Mutating a helical minibinder against a four-helix bundle protein

The target, a four-helix bundle protein from a Gemmatimonadaceae bacterium: MQDYRQLRVHANAHALAVAVRAATRRFPRNGYASLKGQMTTAAESISFNIVEGCGADSQKEFARFLLIGIRSANELENQLKLAKDYGLLTTLDWESLTESTVDVRRMLYGLRTKVRETFSSGTASTQKRTTQKRSTQTAKSNSVDRPAL

The starting design, a 68-residue minibinder: MTEEEIIEELYEFAPRLSRRSHRDLRSGRKNPETERAYRLFQRTVDLLEKGNLDEARRAFFELERMMQ

Backbone model:
Amino acid sequence: MQDYRQLRVHANAHALAVAVRAATRRFPRNGYASLKGQMTTAAESISFNIVEGCGADSQKEFARFLLIGIRSANELENQLKLAKDYGLLTTLDWESLTESTVDVRRMLYGLRTKVRETFSSGTASTQKRTTQKRSTQTAKSNSVDRPAL
Amino acid sequence: MTEEEIIEELYEFAPRLSRRSHRDLRSGRKNPETERAYRLFQRTVDLLEKGNLDEARRAFFELERMMQ
């Protein structure tokens, strides 16, 4: 995988943030400031975490930043649905913004999967394999399957 | 400039562009220069991905002038 993938997801996250800003300008000036702020903050956070990941000291840390970006995309998707349910977005705007959010999330997920391959198989291959697989129980194993809420 | 050098500079520009755009978003101002810089960034990435290094260099140099 080339560096282009990281640069492209950054550019697409920026375009999403611009699109979210444009849509929220149509919200009433009163009564929705918190939702408007949350939506723009969530979109901005996707871009920020991509940039932070690019400066990470390790592939494992990079993958962690990408996960935070994925979570921000999940938040934005939920906020878009709420905005639609409040009548703040037309169905067409909601569909378009949600599609863009999902596309960015899919790019982040694919990138994170590739990055995780570099330290789950590649880093161990030239030396000894540690017990990284479960390893680690650092992952809290059973609790990781908590229901998404 | 080599492809690698352009990529390294794009990584340097990305957080700066991000901060400019977020500042503009928070102020409610449109800044066509920031948006044009992002379009050149996107264009440079697209051209590199297509293997069109000559056009990528041209787009990059224009972006670089805007980042000074």
């Amino acid at each position: 995988m080339q560096d282009y993938r990281q640069l492209r997801v950054h550019a697409n996250a920026h375009a999403l943030a611009v699109a979210v800003r444009a849509a929220t300008r149509r919200f009433p000036r009163n009564g929705y400031a918190s939702l408007k702020g949350q939506m723009t903050t969530a979109a901005e956070s996707i871009s920020f975490n991509i940039v932070e990941g690019c400066g990470a000291d390790s592939q494992k840390e990079f993958a962690r930043f990408l996960l935070i970006g994925i979570r921000s995309a999940n938040e934005l998707e939920n906020q878009l649905k709420l905005a639609k349910d409040y009548g703040l977005l037309t169905t067409l705007d909601w569909e378009s913004l949600t599609e863009s959010t999902v596309d960015v999330r899919r790019m982040l997920y694919g990138l994170r999967t590739k990055v995780r391959e570099t330290f789950s198989s590649g880093t161990a291959s030239t030396q000894k394999r540690t017990t990284q697989k479960r390893s680690t129980q650092t992952a809290k194993s059973n609790s990781v399957d908590r229901p998404a809420l | 400039m080599t492809e690698e050098e352009i990529i390294e500079e794009l990584y340097e520009f990305a957080p700066r562009l991000s901060r400019r755009s977020h500042r503009d978003l928070r102020s409610g101002r449109k800044n066509p220069e920031t948006e044009r810089a992002y379009r050149l960034f996107q264009r440079t990435v697209d051209l590199l991905e297509k293997g069109n290094l000559d056009e990528a260099r041209r787009a990059f140099f224009e972006l670089e002038r805007m980042m000074q």

The target's site ran from Gln2 and Asp3, in a loop, along a helical stretch from Tyr4 to Arg21, and took in Glu44, Ser47, Phe48 and Val51 on another helix. The binder met it with two helices. All structures and outcomes here were computed predictions, with nothing measured. Each step mutated the template, meaning the best design so far, and was compared with it.

The first step changed isoleucine 7 to tyrosine and glutamate 49 to methionine. Ile7 had packed against the target's Asp3 and Tyr4, while Glu49 had touched Tyr4 and formed a salt bridge with Arg8. Predicted affinity decreased sharply, and no reliable pose emerged. Methionine cannot keep that salt bridge, and the tyrosine may have been too bulky, but their effects could not be separated.

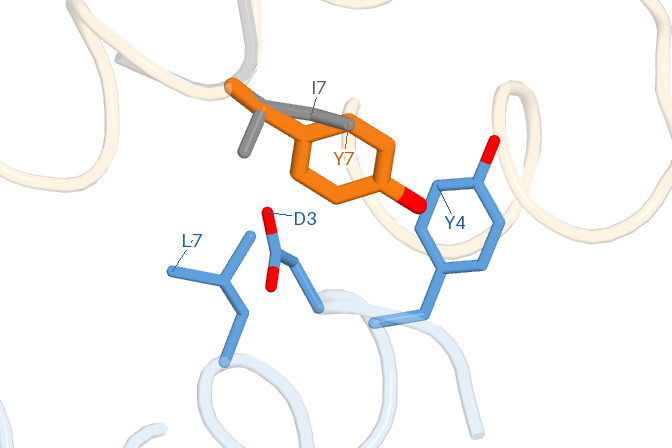
Isoleucine 7 to tyrosine, overlaid on the template's pose near the target's Asp3, Tyr4 and Leu7, with the old side chain gray, the new one orange and target residues blue. Here and below, any dashes link polar atoms that lie close in one sampled model; the text follows the consensus of the predictions, so the two can differ.

Next came alanine 14 to leucine, at a first-helix position resting against the target's His10. The variant ranked far worse and could not be placed with confidence. This mutation stood alone, so the likely reading was that there was too little room for leucine.

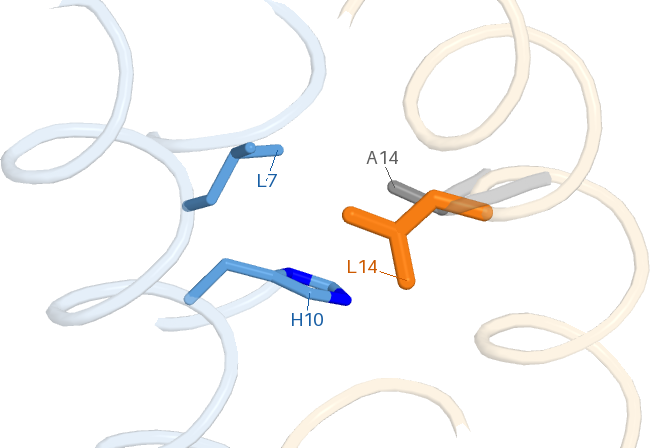
Alanine 14 to leucine, overlaid on the template's pose beside the target's Leu7 and His10.

The third step combined tyrosine 11 to lysine with leucine 48 to lysine. Tyr11 had hydrogen-bonded to the target's Gln6 and Asp3 backbone, and packed against both residues, Leu7 and Cys54. Leu48 had lain against the target's Tyr4, hydrogen-bonding to it through the backbone. The predicted effect was negative, with the pose left uncertain. Flexible, charged chains were probably poor substitutes for this packing.

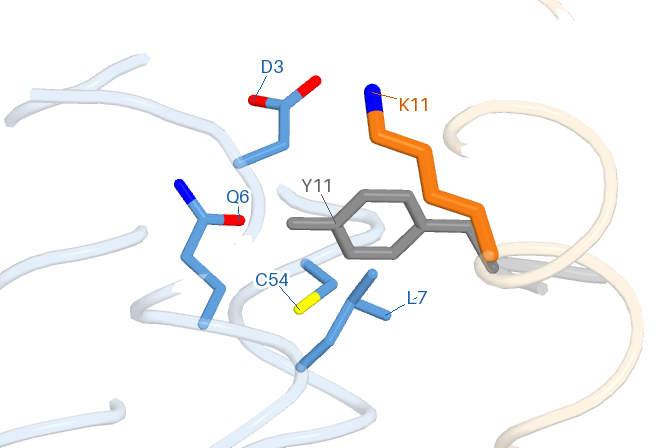
Tyrosine 11 to lysine, overlaid on the template's pose among the target's Asp3, Gln6, Leu7 and Cys54.

The same contacts were at stake with tyrosine 11 to glutamate and leucine 48 to alanine. This pair ranked far worse, again without a dependable pose. Both pairs had removed an aromatic ring and a leucine, suggesting a shared loss of packing. Glutamate may also have been repelled by the target's Asp3.

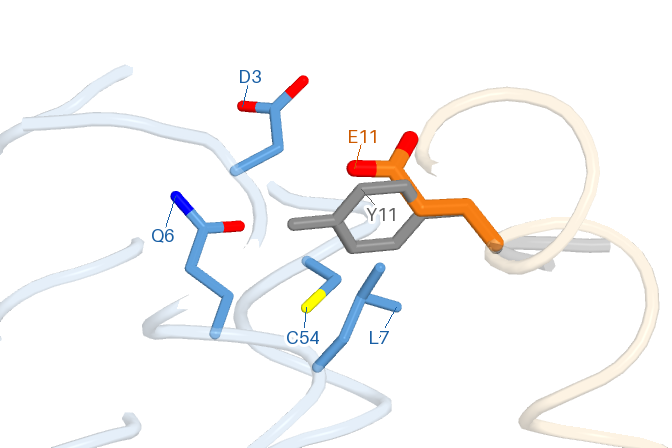
Tyrosine 11 to glutamate, overlaid on the template's pose among the target's Asp3, Gln6, Leu7 and Cys54.

On the second helix, a step changed tyrosine 38 to glutamine and phenylalanine 41 to methionine. Tyr38 had hydrogen-bonded to the target's His10 and packed against it and His14, while Phe41 had touched Leu7 and His10. Predicted affinity decreased steeply, and no convincing complex formed. Losing both rings plausibly left the histidines without a firm surface to rest on.

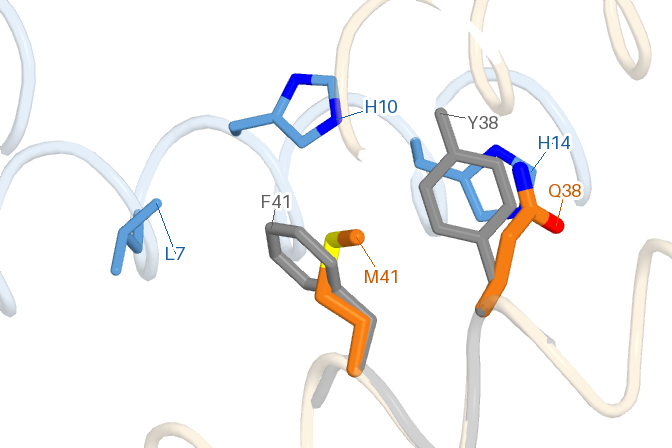
Tyrosine 38 to glutamine and phenylalanine 41 to methionine, overlaid on the template's pose by the target's Leu7, His10 and His14.

Glutamate 35 to asparagine altered a side chain that had hydrogen-bonded to the target's His14. The design ranked worse, and its placement was unreliable. Shorter and uncharged, asparagine may have been unable to keep that bond.

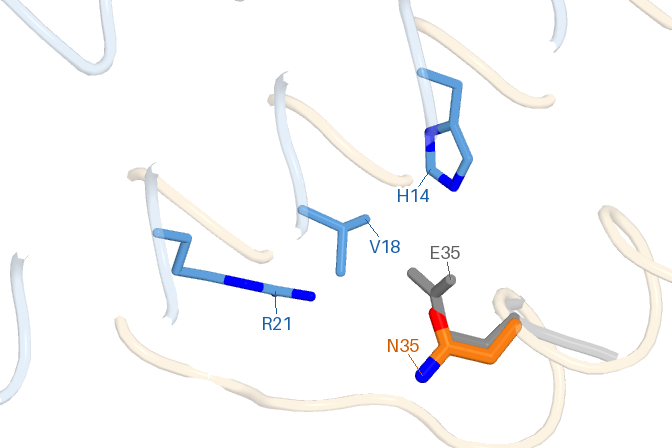
Glutamate 35 to asparagine, overlaid on the template's pose near the target's His14, Val18 and Arg21.

The seventh step paired proline 15 to leucine with phenylalanine 41 to tyrosine. Pro15 had touched the target's Val51, and Phe41 its Leu7 and His10. The predicted effect was strongly negative, leaving no trustworthy pose. Replacing proline could have reshaped the first helix, or the new hydroxyl could have been buried without a partner.

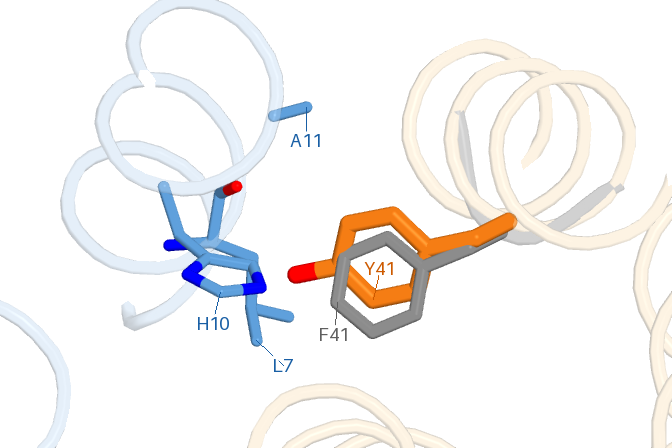
Phenylalanine 41 to tyrosine, overlaid on the template's pose by the target's Leu7, His10 and Ala11.

Then came serine 21 to alanine and histidine 22 to leucine. Ser21 had hydrogen-bonded to the target's His14, and His22 had packed against its Glu44. Predicted affinity increased greatly, and this became the template. Ala21 now packed on His14, while Leu22 kept Glu44 and reached Phe48. The binder's Ser18 took up a hydrogen bond to the target's His10 as Tyr38 lost its own, and Phe41 left His10. The binder's Leu25 and Glu35 gained packing on the target's Val18 and His14, respectively. Nonpolar, helix-favoring residues probably seated this stretch better, though neither mutation was tested alone.

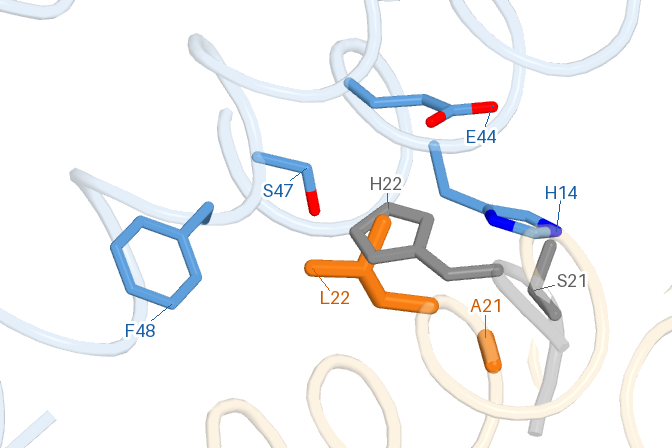
Histidine 22 to leucine and serine 21 to alanine, with the target's His14, Glu44, Ser47 and Phe48.

On that template, the next mutations were isoleucine 7 to histidine and alanine 21 to glutamine. Ile7 had been touching the target's Gln2 and Tyr4, and Ala21 its His14. The variant ranked far worse and had no credible pose. A polar ring may have fitted badly at position 7, or glutamine may have crowded His14.

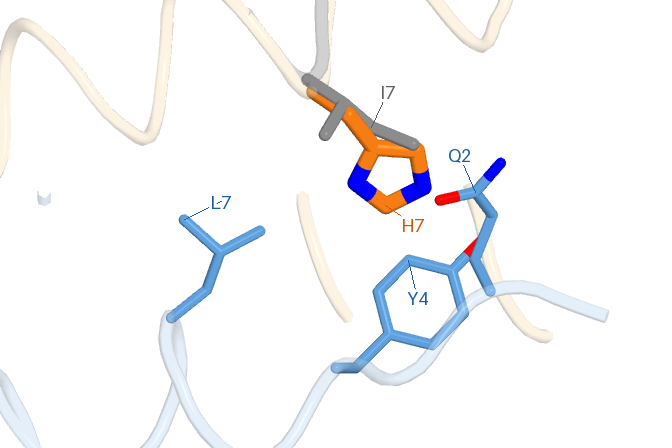
Isoleucine 7 to histidine, overlaid on the template's pose near the target's Gln2, Tyr4 and Leu7.

Alanine 14 to leucine returned alongside leucine 48 to phenylalanine, at positions facing the target's His10 and Tyr4, respectively. Predicted affinity decreased markedly, and the pose was unresolved. Leu14 had done much the same alone, so little could be learned about Phe48 in the binder.

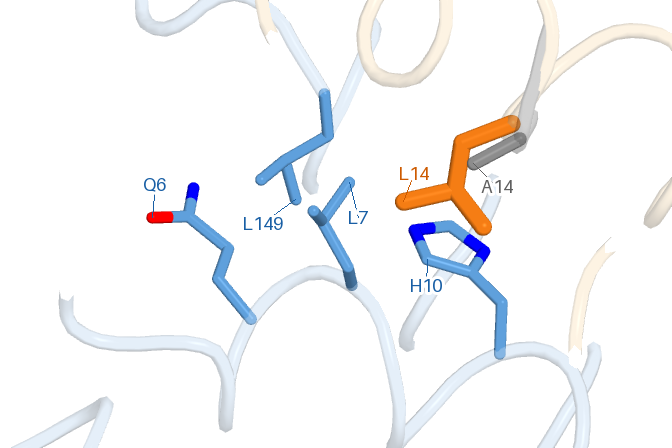
Alanine 14 to leucine, overlaid on the template's pose with the target's Gln6, Leu7, His10 and Leu149.

The eleventh step changed glutamate 3 to methionine and alanine 21 to methionine. Glu3 had hydrogen-bonded to the target's Tyr4, and Ala21 had rested on His14. The predicted effect was negative. Met3 found no lasting contact, and Met21 only grazed the target's Val18. The binder's Glu35 lost its hold on His14 and its Val45 left Tyr4, although its Tyr11 and Tyr38 gained hydrogen bonds to the target backbone. The longer chain at position 21 may have disturbed the fit around His14.

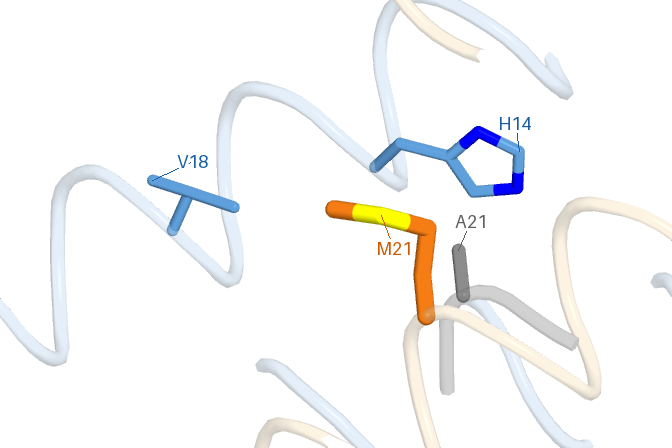
Alanine 21 to methionine, with the target's His14 and Val18.

Those two positions, facing the target's Tyr4 and His14, changed again with glutamate 3 to tyrosine and alanine 21 to serine. The design ranked far worse, with no secure pose. Serine was small too, so its polarity may have mattered, but the loss of Glu3 was an equally possible cause.

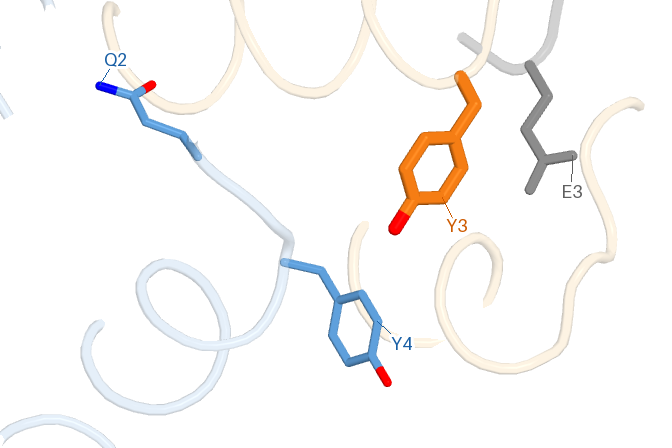
Glutamate 3 to tyrosine, with the target's Gln2 and Tyr4.

Arginine 19 to phenylalanine replaced a first-helix residue that had packed on the target's Val51. Predicted affinity decreased, and Phe19 hardly reached the valine. Arginine's flexible aliphatic stem could probably lie along it where a rigid ring could not.

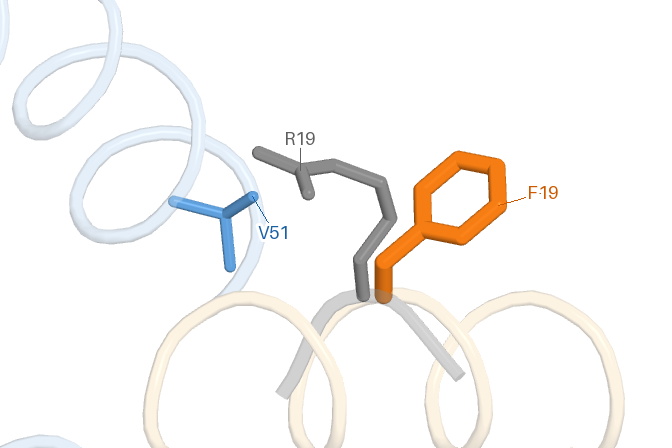
Arginine 19 to phenylalanine, with the target's Val51.

Tyrosine 38 to tryptophan enlarged the ring lying against the target's His10, Ala11 and His14. The predicted effect was positive, and Trp38 was carried into the template. It kept the same partners, while the binder's Phe41 gained contact with Ala11 and its Glu35 stopped packing on His14 but kept the hydrogen bond. The broader indole probably covered the patch more fully, and tyrosine's hydrogen bond to His10 had already gone.

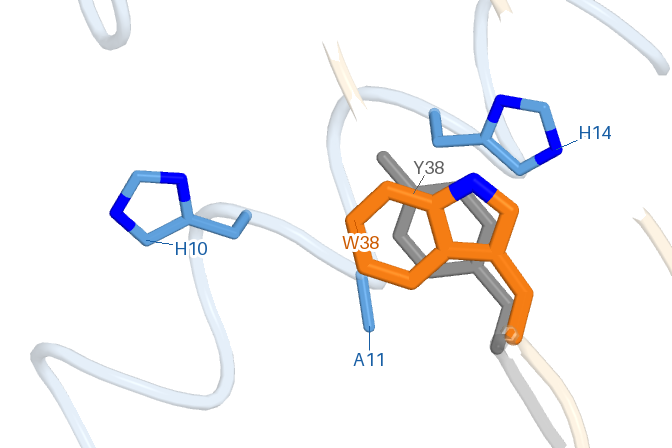
Tyrosine 38 to tryptophan, with the target's His10, Ala11 and His14.

The following step made the mutations leucine 10 to histidine and tyrosine 11 to phenylalanine. Both old residues had packed on the target's Leu7, and Tyr11 had also touched Gln6 and hydrogen-bonded to the Asp3 backbone. The variant ranked far worse and could not be positioned reliably. Either a polar group beside Leu7 or the missing hydroxyl could have been responsible.

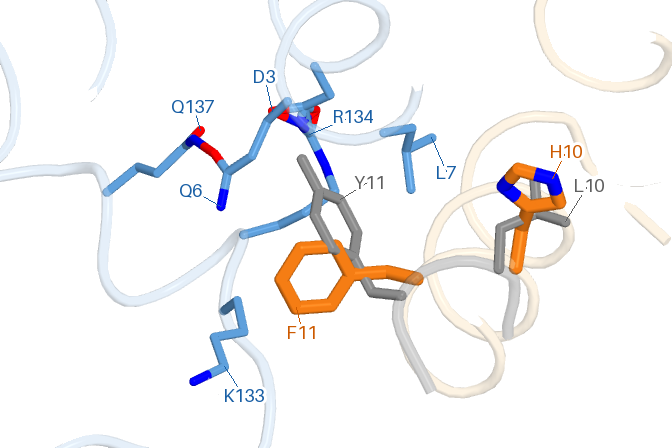
Tyrosine 11 to phenylalanine and leucine 10 to histidine, overlaid on the template's pose with the target's Asp3, Gln6, Leu7, Lys133, Arg134 and Gln137.

Glutamate 8 to alanine was then paired with glutamate 35 to glycine. Glu8 had made no consistent contact, whereas Glu35 had hydrogen-bonded to the target's His14. Predicted affinity decreased. Neither new residue engaged the target, and the binder's Phe41 lost the target's Ala11 while its Ile7 gained Gln2. Given the earlier asparagine result, the missing His14 bond was the likelier cause, and glycine may also have loosened the helix.

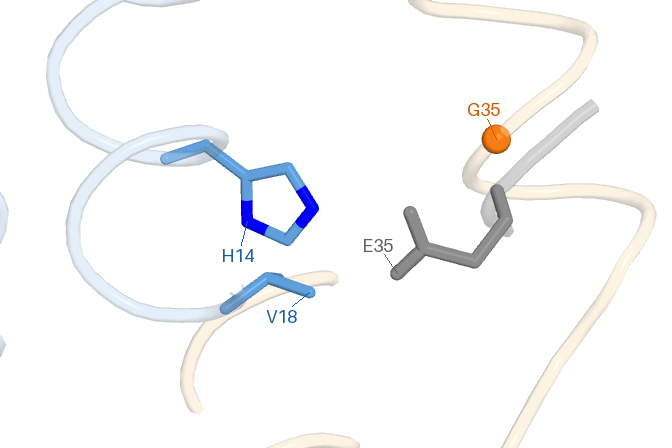
Glutamate 35 to glycine, with the target's His14 and Val18.

Another step took leucine 25 to asparagine and tryptophan 38 to tyrosine. Leu25 had packed on the target's Val18 and Glu44, with a backbone hydrogen bond to Arg21, and Trp38 had covered His10, Ala11 and His14. The predicted effect was heavily negative, and the pose became uncertain. An earlier template had held its pose with Tyr38, so a polar asparagine against Val18 probably accounted for much of the drop.

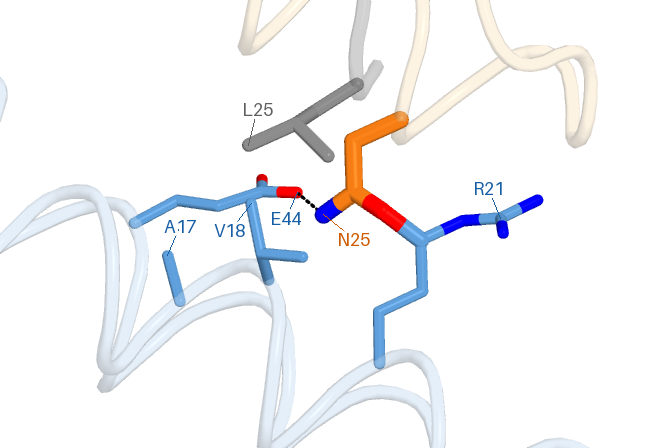
Leucine 25 to asparagine, with the target's Ala17, Val18, Arg21 and Glu44.

Isoleucine 7 to valine came with glutamine 42 to valine. Ile7 had been packing on the target's Tyr4 and Leu7, and Gln42 on its Ala11. The design ranked better and became the template. Val7 touched the target's Gln2, and Val42 only brushed Ala11. These contacts did not explain the gain, and neither valine could be credited alone.

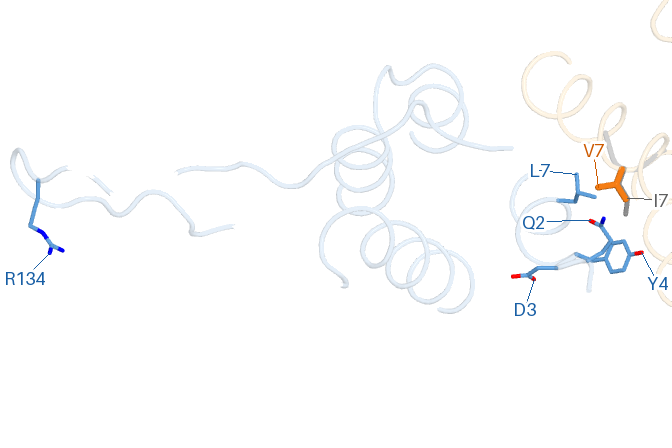
Isoleucine 7 to valine, with the target's Gln2, Asp3, Tyr4, Leu7 and Arg134.

That template was the best design overall. It carried Val7, Ala21, Leu22, Trp38 and Val42, ranked far better than the start, and had a confidently predicted interface.

Its sequence: MTEEEIVEELYEFAPRLSRRALRDLRSGRKNPETERAWRLFVRTVDLLEKGNLDEARRAFFELERMMQ

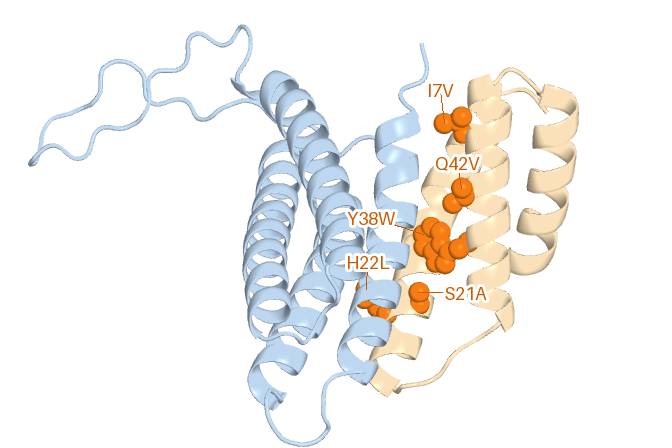
The final complex, with the target pale blue, the binder pale orange and side chains that differ from the start as orange spheres.

The predictions favored close packing around the target's two histidines. Single mutations gave the firmest evidence: the binder did best with a broad aromatic ring at position 38, a small alanine at 14 against the target's His10, and glutamate at 35 to hydrogen-bond to His14. Arginine at 19 was preferred to phenylalanine beside the target's Val51.

Paired mutations suggested, less firmly, alanine at 21 against the target's His14, leucine at 22 against Glu44, Ser47 and Phe48, and leucine at 25 against Ala17 and Val18. Toward the target's N terminus, the favored design had a compact aliphatic residue at 7, and kept Leu10, Tyr11, Phe41, Val45 and Leu48 around the target's Tyr4 and Leu7. Its Glu3 and Tyr11 hydrogen-bonded to the target's Tyr4 and Asp3 backbone, and its Asp46 and Glu49 formed salt bridges with Arg8, although Val45 and Asp46 were never varied. The predictions argued against bulk at 14 and, more tentatively, against rings at 7, long chains at 21, polar replacements for the packing leucines, and giving up those hydrogen bonds and salt bridges.